The target is an acyl carrier protein from Streptomycetaceae, and the binder is an antibody Fv.

Target sequence: MTDQQQPAPAIHPRLRDLLVHELRIEPDALNPTSTLAAIGLDSLAEVELSVLLTEEFGTPVTEDQITGLHTLENLNRFFISTSQEG

Starting heavy and light chains: VH: QVQLVQSGAEVKKPGASVKVSCKASGYTFTKQNIHWVRQAPGQGLEYMGWIKPKKGETNYAQKFQGRVTMTRDTSISTVYMEVRRLRSDDTAVYYCATNAFLGLVWGQGTLVTVSS VL: DIVMTQSPSSLSASVGDRVTITCRASQNFDGFLHWYQHEPGKAPKLLIYAADNLAGGVTSRFSGSGSGTDFTLTISTLQPEDFATYYCLQANPNYITFGGGTKVDIK

Predicted starting complex, target first:
Amino acid sequence: MTDQQQPAPAIHPRLRDLLVHELRIEPDALNPTSTLAAIGLDSLAEVELSVLLTEEFGTPVTEDQITGLHTLENLNRFFISTSQEG
Amino acid sequence: QVQLVQSGAEVKKPGASVKVSCKASGYTFTKQNIHWVRQAPGQGLEYMGWIKPKKGETNYAQKFQGRVTMTRDTSISTVYMEVRRLRSDDTAVYYCATNAFLGLVWGQGTLVTVSS
Amino acid sequence: DIVMTQSPSSLSASVGDRVTITCRASQNFDGFLHWYQHEPGKAPKLLIYAADNLAGGVTSRFSGSGSGTDFTLTISTLQPEDFATYYCLQANPNYITFGGGTKVDIK
């Protein structure tokens, strides 16, 4: 996963909440173009995120799938596109 | 692992109805929609609509309004799709699919043959 | 509504050929494009997710590229098992948009 498809949408509020409050990532680090590693998602945090997203969507999410997203922007776009909002 | 298992093939006469089941496992049934898609012989995929299993809310593609009914039974993690007033051009393989993290998980397909 | 247009609708190719299939969305969308391989009578099989990521267990002969509205699936060296119909699609809990398919036949 390398390039953006369109201007980055704002970080989904629920995703922001998971990253900041559950994973303790600094709000100021949440730059859309940053890699997931650069915002502070180390290997332990990626495990925790996989568990949180699995619970959120009710369907399995793996560390490798998260790693394959590479950037916060891609994670956000995926979160938005998978959220049911209804 | 996420899995959808569909009921077996059916042969129907024009004017009859068919009801196909799709049993889900490996995820929280009420948290992801079930979509139905069909493929007639020699044709591409055709979207039919979706059901939200939690409350049973449905949305049908315009072509199928009035002829298709989708229901679910949350106690057995199963959705049902019924097509009424079958015509020969309803002959197709019918698939259920559910959203996964990256793409869709599909059922194995159910061949419905409508012959006079 | 978003329309996905695949090109070509069909093609004939020989084992060993490089095959390129394109998919164009009518407008930008808030999701990711996926590529599926479909043999009649079987469930569609995920090949490429999110434009350019190879799905687990899929041979590296398949690759994807593109962004925005224009996407490409490439088979670098066509094999006998690759004769199938290929679909681009975008899925969302509330809708699925897919292309018309590209049938790849033996020459």

The site spans target E55 to V61, the helical surface from Q65 to T82, and the tail beyond. Antibody numbering runs sequentially along each chain. All structures and binding outcomes here come from modelling, not measurement.

## Light 53

Problem: Light N53, in CDR-L2, grazes target M1 and G68. What does N53→R do?

Solution: Predicted binding is about the same, so the start remains the running best. Arginine hydrogen-bonds to the target G68 backbone, but lost heavy L102 packing may offset that.

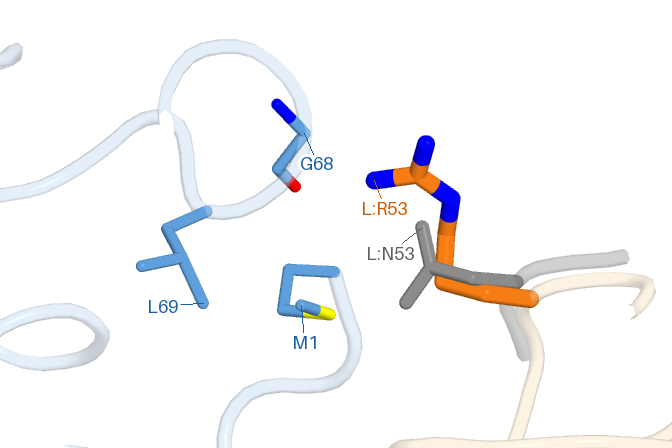
Light N53→R near target M1, G68 and L69, with old side chains gray, new ones orange and target residues blue. Only one of the repeated predictions is pictured each time, with dashes for its possible hydrogen bonds; the text goes by what most predictions agree on, which may be fewer bonds.

## Heavy 32 and 102

Problem: Heavy Q32 hydrogen-bonds to the target F57 backbone, and heavy L102 packs against target Q65 and F78. How does Q32→T/L102→P fare?

Solution: The modelled interaction gets much weaker. Both replacements only brush the target, probably lacking the reach to keep those contacts.

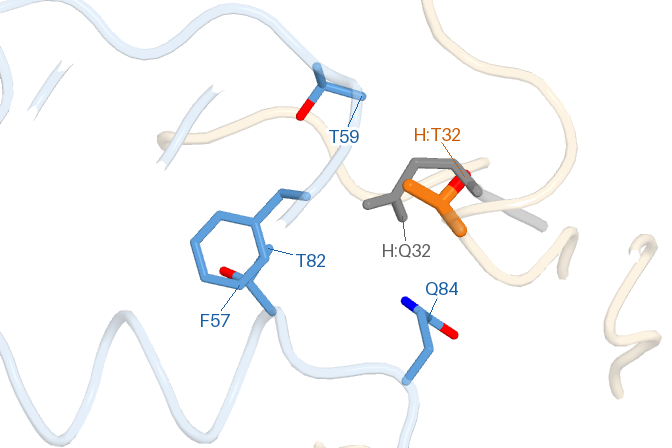
Heavy Q32→T near target F57, T59 and Q84.

## Heavy 52 and 101

Problem: Heavy K52 has no steady contact, while heavy F101, in CDR-H3, rests on target L53, V61, L69 and F78. What follows from K52→R/F101→Y?

Solution: The mutant is predicted to bind more weakly. The pose shifts, with tyrosine meeting target P60 and Q65 and arginine skimming the tail. The hydrophobic patch may tolerate a hydroxyl poorly.

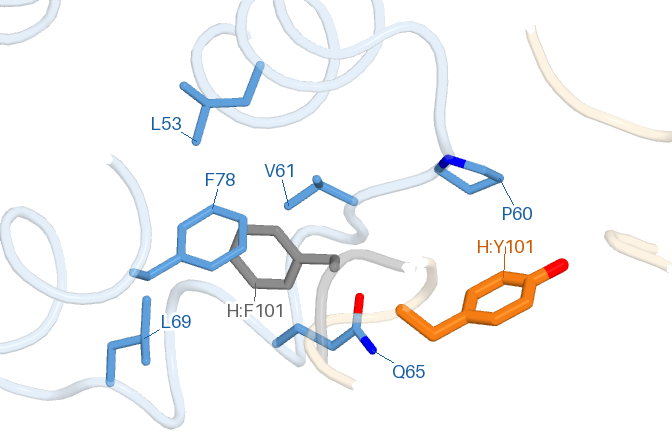
Heavy F101→Y near target V61, L69 and F78.

## Light 32 and 93

Problem: Light F32 lies against target M1, N74, R77 and F78, and light P93 against target T82 and Q84. What about F32→L/P93→S?

Solution: The modelled interaction gets stronger, making this the running best. Leucine keeps target R77 and F78, while serine hydrogen-bonds to the target S81 and S83 backbones. Replacing proline frees a backbone NH, which may help, though neither mutation is tested alone.

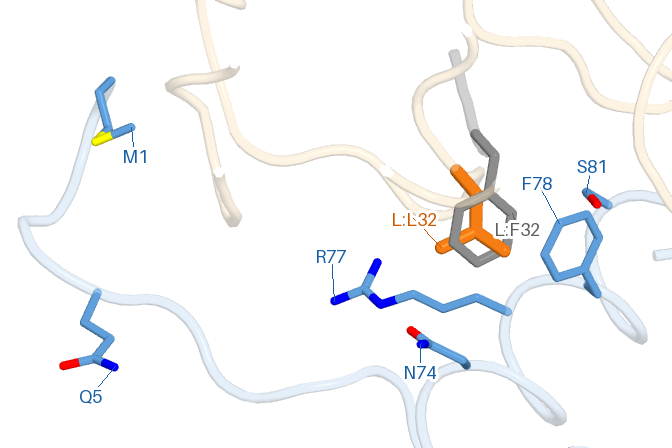
Light F32→L near target N74, R77 and F78.

## Heavy 99 and 101

Problem: Heavy N99 grazes target T59 and S81, and heavy F101 covers the hydrophobic patch. How does N99→L/F101→L compare?

Solution: Predicted binding hardly moves, and neither mutation is kept. Heavy L99 gains packing on target T82, while heavy L101 retains only target Q65 and F78. A gain and a loss may cancel.

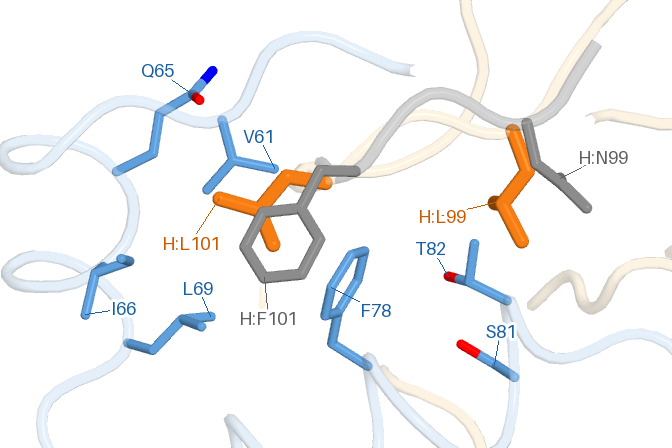
Heavy N99→L/F101→L near target Q65, F78 and T82.

## Heavy 101 and light 32

Problem: Heavy F101 and light L32 both touch target F78. What happens with heavy F101→Q/light L32→G?

Solution: Predicted binding is far weaker, and no reliable pose emerges. A polar amide and a missing side chain probably strip hydrophobic cover from target F78.

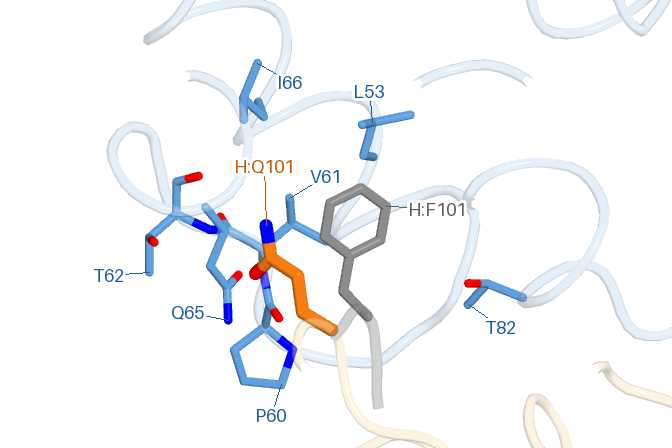
Heavy F101→Q overlaid on the earlier pose, near target L53, V61 and I66.

## Heavy 99 and light 30

Problem: Heavy N99 makes little contact, and light D30 hydrogen-bonds through its backbone to target R77. What comes of heavy N99→Y/light D30→Y?

Solution: The modelled interaction gets weaker. Heavy Y99 packs against target S81 and T82, and light Y30 against target P9. Losing the bond and a negative charge near target R77 may outweigh this packing.

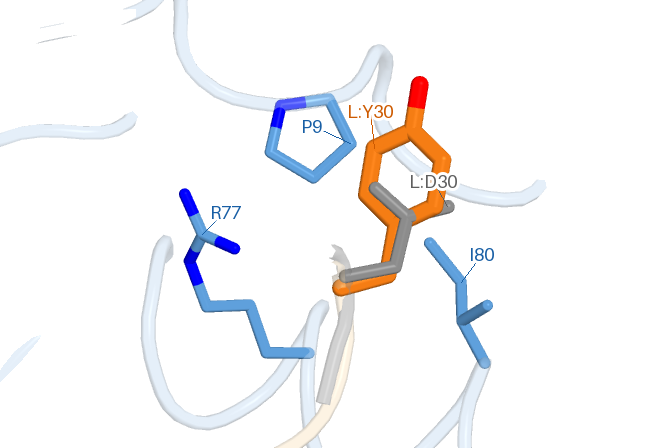
Light D30→Y near target P9, R77 and I80.

## Heavy 26 and 102, light 32

Problem: Heavy G26 brushes target P60, while heavy L102 and light L32 contact target F78. How does heavy G26→S/L102→W/light L32→D do?

Solution: This mutant is predicted to bind much more weakly, with its placement uncertain. Bulk or charge beside target F78 could be responsible.

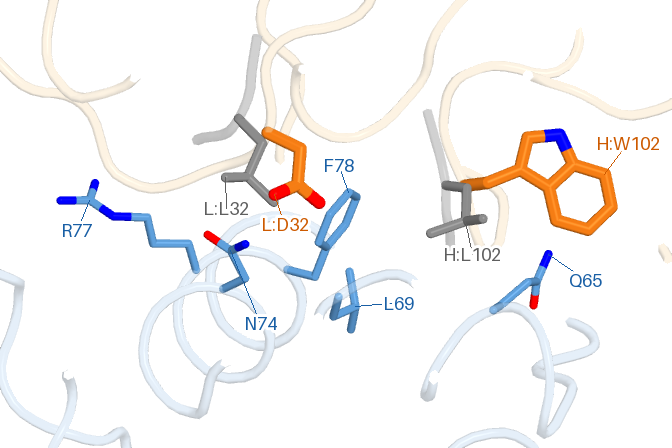
Light L32→D/heavy L102→W overlaid on the earlier pose, near target Q65, R77 and F78.

## Heavy 33 and 99, light 93

Problem: Heavy N33 hydrogen-bonds to target Q84, heavy N99 grazes the target, and light S93 bonds to the target S81 and S83 backbones. What about heavy N33→Y/N99→L/light S93→Y?

Solution: Predicted to bind more tightly, it becomes the running best. Heavy Y33 packs against target Q84 and heavy L99 against target T82. Light Y93 keeps the S81 bond and lies along target T82 to Q84. Together, the larger side chains probably cover the tail better.

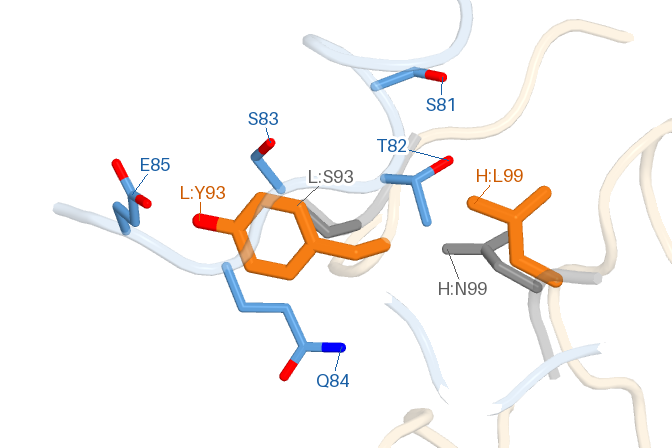
Light S93→Y/heavy N99→L near target S81 to E85.

## Heavy 32 and 101, light 29

Problem: Heavy Q32 bonds to target F57, heavy F101 fills the hydrophobic patch, and light F29's backbone bonds to target R77. What does heavy Q32→S/F101→L/light F29→I do?

Solution: The modelled interaction gets much weaker, and the pose is unresolved. Heavy L101 was tolerated earlier alongside L99, so the other mutations may matter more.

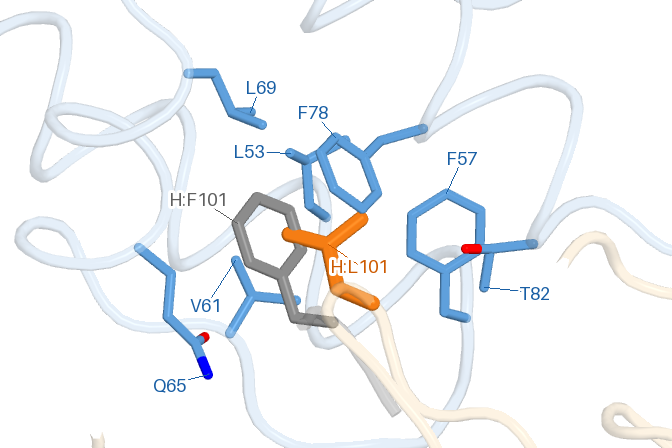
Heavy F101→L near target V61, L69 and F78.

## Light 92

Problem: Light N92, in CDR-L3, sits against target S81. What is the effect of N92→E?

Solution: This single mutation makes predicted binding far weaker. Glutamate scarcely reaches target S81, suggesting that a longer, charged side chain fits badly here.

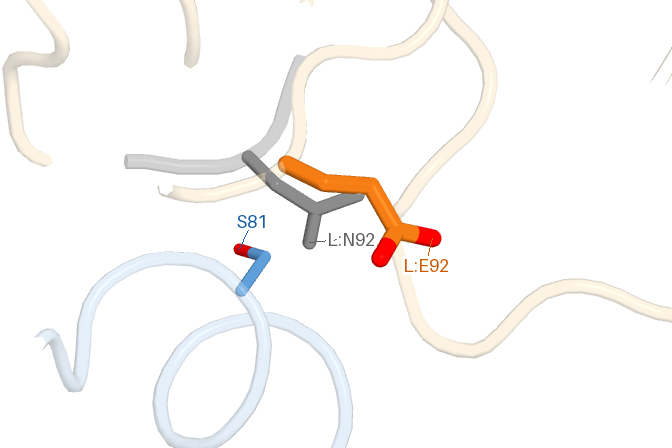
Light N92→E beside target S81.

## Heavy 99 and light 91

Problem: Heavy L99 packs against target T82, and light A91 skims target S81. How does heavy L99→Q/light A91→H compare?

Solution: The mutant is predicted to bind more weakly. Both contacts persist, but light L32, N53 and N92 each lose one. Histidine may crowd its neighbours, or glutamine may be too polar.

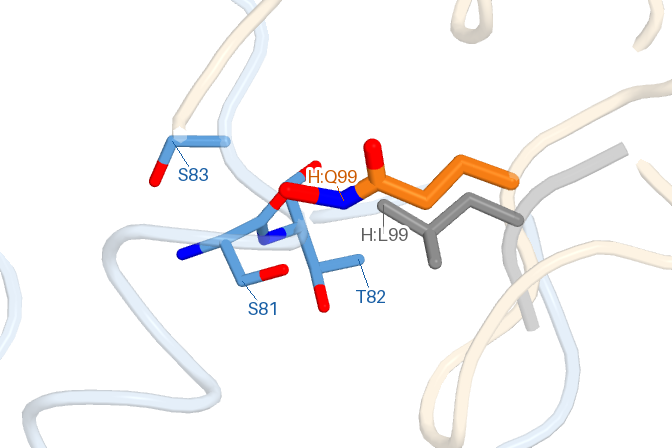
Heavy L99→Q near target S81, T82 and S83.

## Heavy 99 and light 93

Problem: Heavy L99 and light Y93 share target T82. What follows from heavy L99→E/light Y93→I?

Solution: The modelled interaction gets far weaker. Glutamate still meets target T82, but isoleucine loses the S81 bond and the tail packing. That loss and a partly buried charge may both contribute.

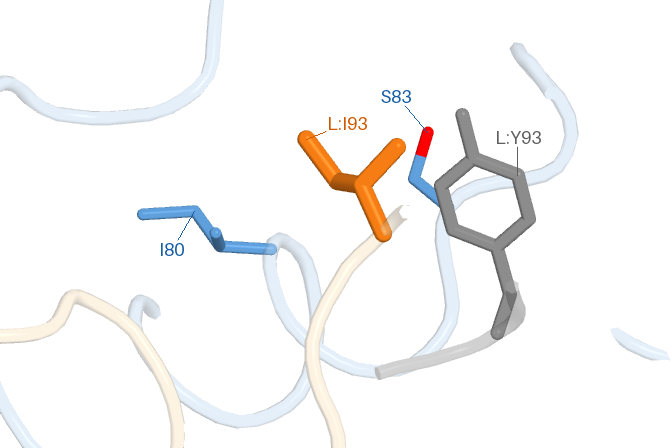
Light Y93→I near target I80 and S83, with the old binder overlaid on the new pose.

## Heavy 28 and 100

Problem: Heavy T28 shares a backbone hydrogen bond with target G58, and heavy A100 brushes target T59 and F78. What about T28→H/A100→M?

Solution: Predicted binding weakens sharply. Histidine keeps the bond and methionine adds packing on target T59, so the contacts do not explain the drop.

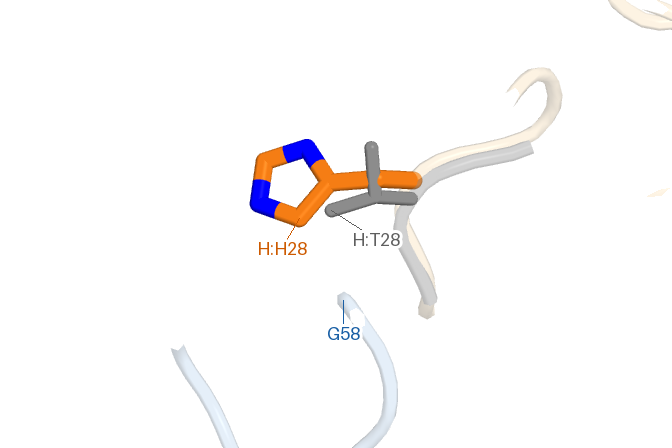
Heavy T28→H beside target G58.

## Heavy 99

Problem: Heavy L99 rests on target T82. How does L99→V fare?

Solution: The modelled interaction gets weaker. Valine only grazes target S81 and T82, suggesting that this position needs reach as well as hydrophobicity.

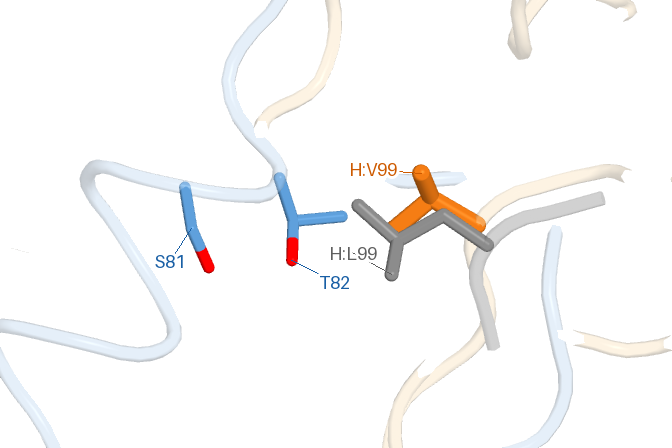
Heavy L99→V near target S81 and T82.

## Heavy 26 and 31

Problem: Heavy G26 skims target P60, while heavy K31 hydrogen-bonds to target E55 and Q84 and packs against F57 and G58. What does G26→K/K31→G do?

Solution: It is predicted to bind far more weakly, without a dependable pose. Glycine cannot supply lysine's side-chain contacts, though replacing heavy G26 might also distort CDR-H1.

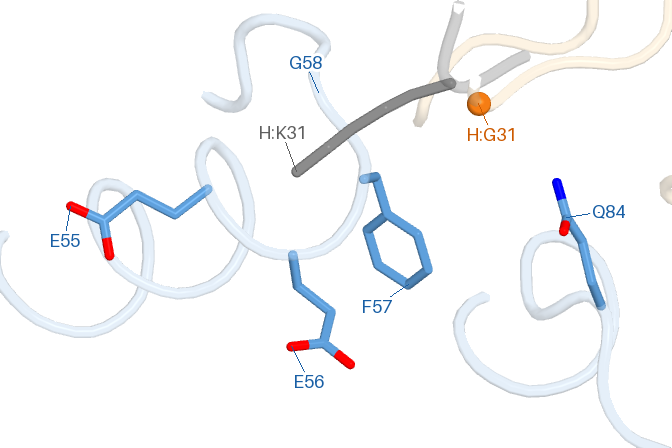
Heavy K31→G near target E55, F57, G58 and Q84.

## Heavy 52

Problem: Heavy K52, in CDR-H2, now brushes target Q84. What happens with K52→N?

Solution: The modelled interaction gets stronger, and the mutant becomes the running best. Asparagine makes no steady target contact, leaving the gain unexplained by contacts.

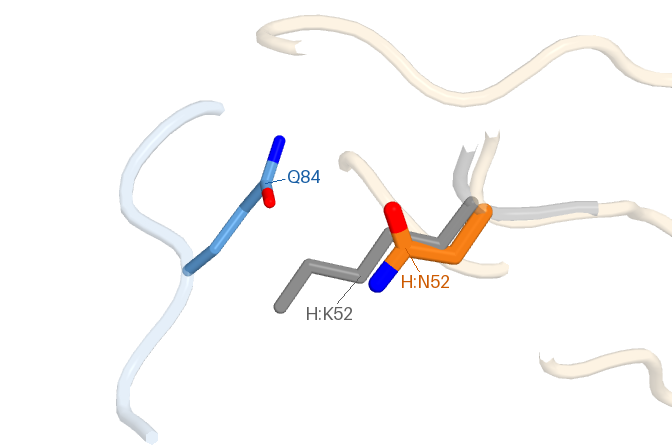
Heavy K52→N near target Q84.

## What the predictions favor

The overall best carries heavy N33→Y/K52→N/N99→L and light F32→L/P93→Y. It is predicted to bind much more tightly than the start, with a confidently modelled interface.

Final sequences: VH: QVQLVQSGAEVKKPGASVKVSCKASGYTFTKQYIHWVRQAPGQGLEYMGWINPKKGETNYAQKFQGRVTMTRDTSISTVYMEVRRLRSDDTAVYYCATLAFLGLVWGQGTLVTVSS VL: DIVMTQSPSSLSASVGDRVTITCRASQNFDGLLHWYQHEPGKAPKLLIYAADNLAGGVTSRFSGSGSGTDFTLTISTLQPEDFATYYCLQANYNYITFGGGTKVDIK

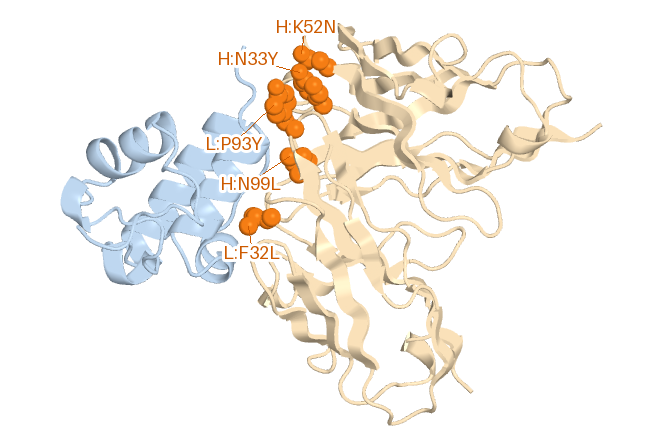
The final complex, with the target pale blue, the binder pale orange and changed side chains as orange spheres.

The predictions favor hydrophobic cover for the target patch around V61, L69 and F78, supplied by phenylalanine at heavy 101 with leucines nearby at heavy 102 and light 32. Along target S81 to Q84, they favor leucine at heavy 99, tyrosines at heavy 33 and light 93, and neutral asparagine at light 92. Heavy T28, K31 and Q32 hydrogen-bond to the target backbone from E55 to G58, and the backbones of light F29 and D30 hold target R77. At heavy 52, asparagine is preferred to lysine.

The clearest things to avoid are glutamate at light 92 and the shorter valine at heavy 99. Combined mutations also caution against polar side chains beside target F78, shortening heavy K31 or Q32, and assuming that added bulk or extra contacts will improve predicted binding.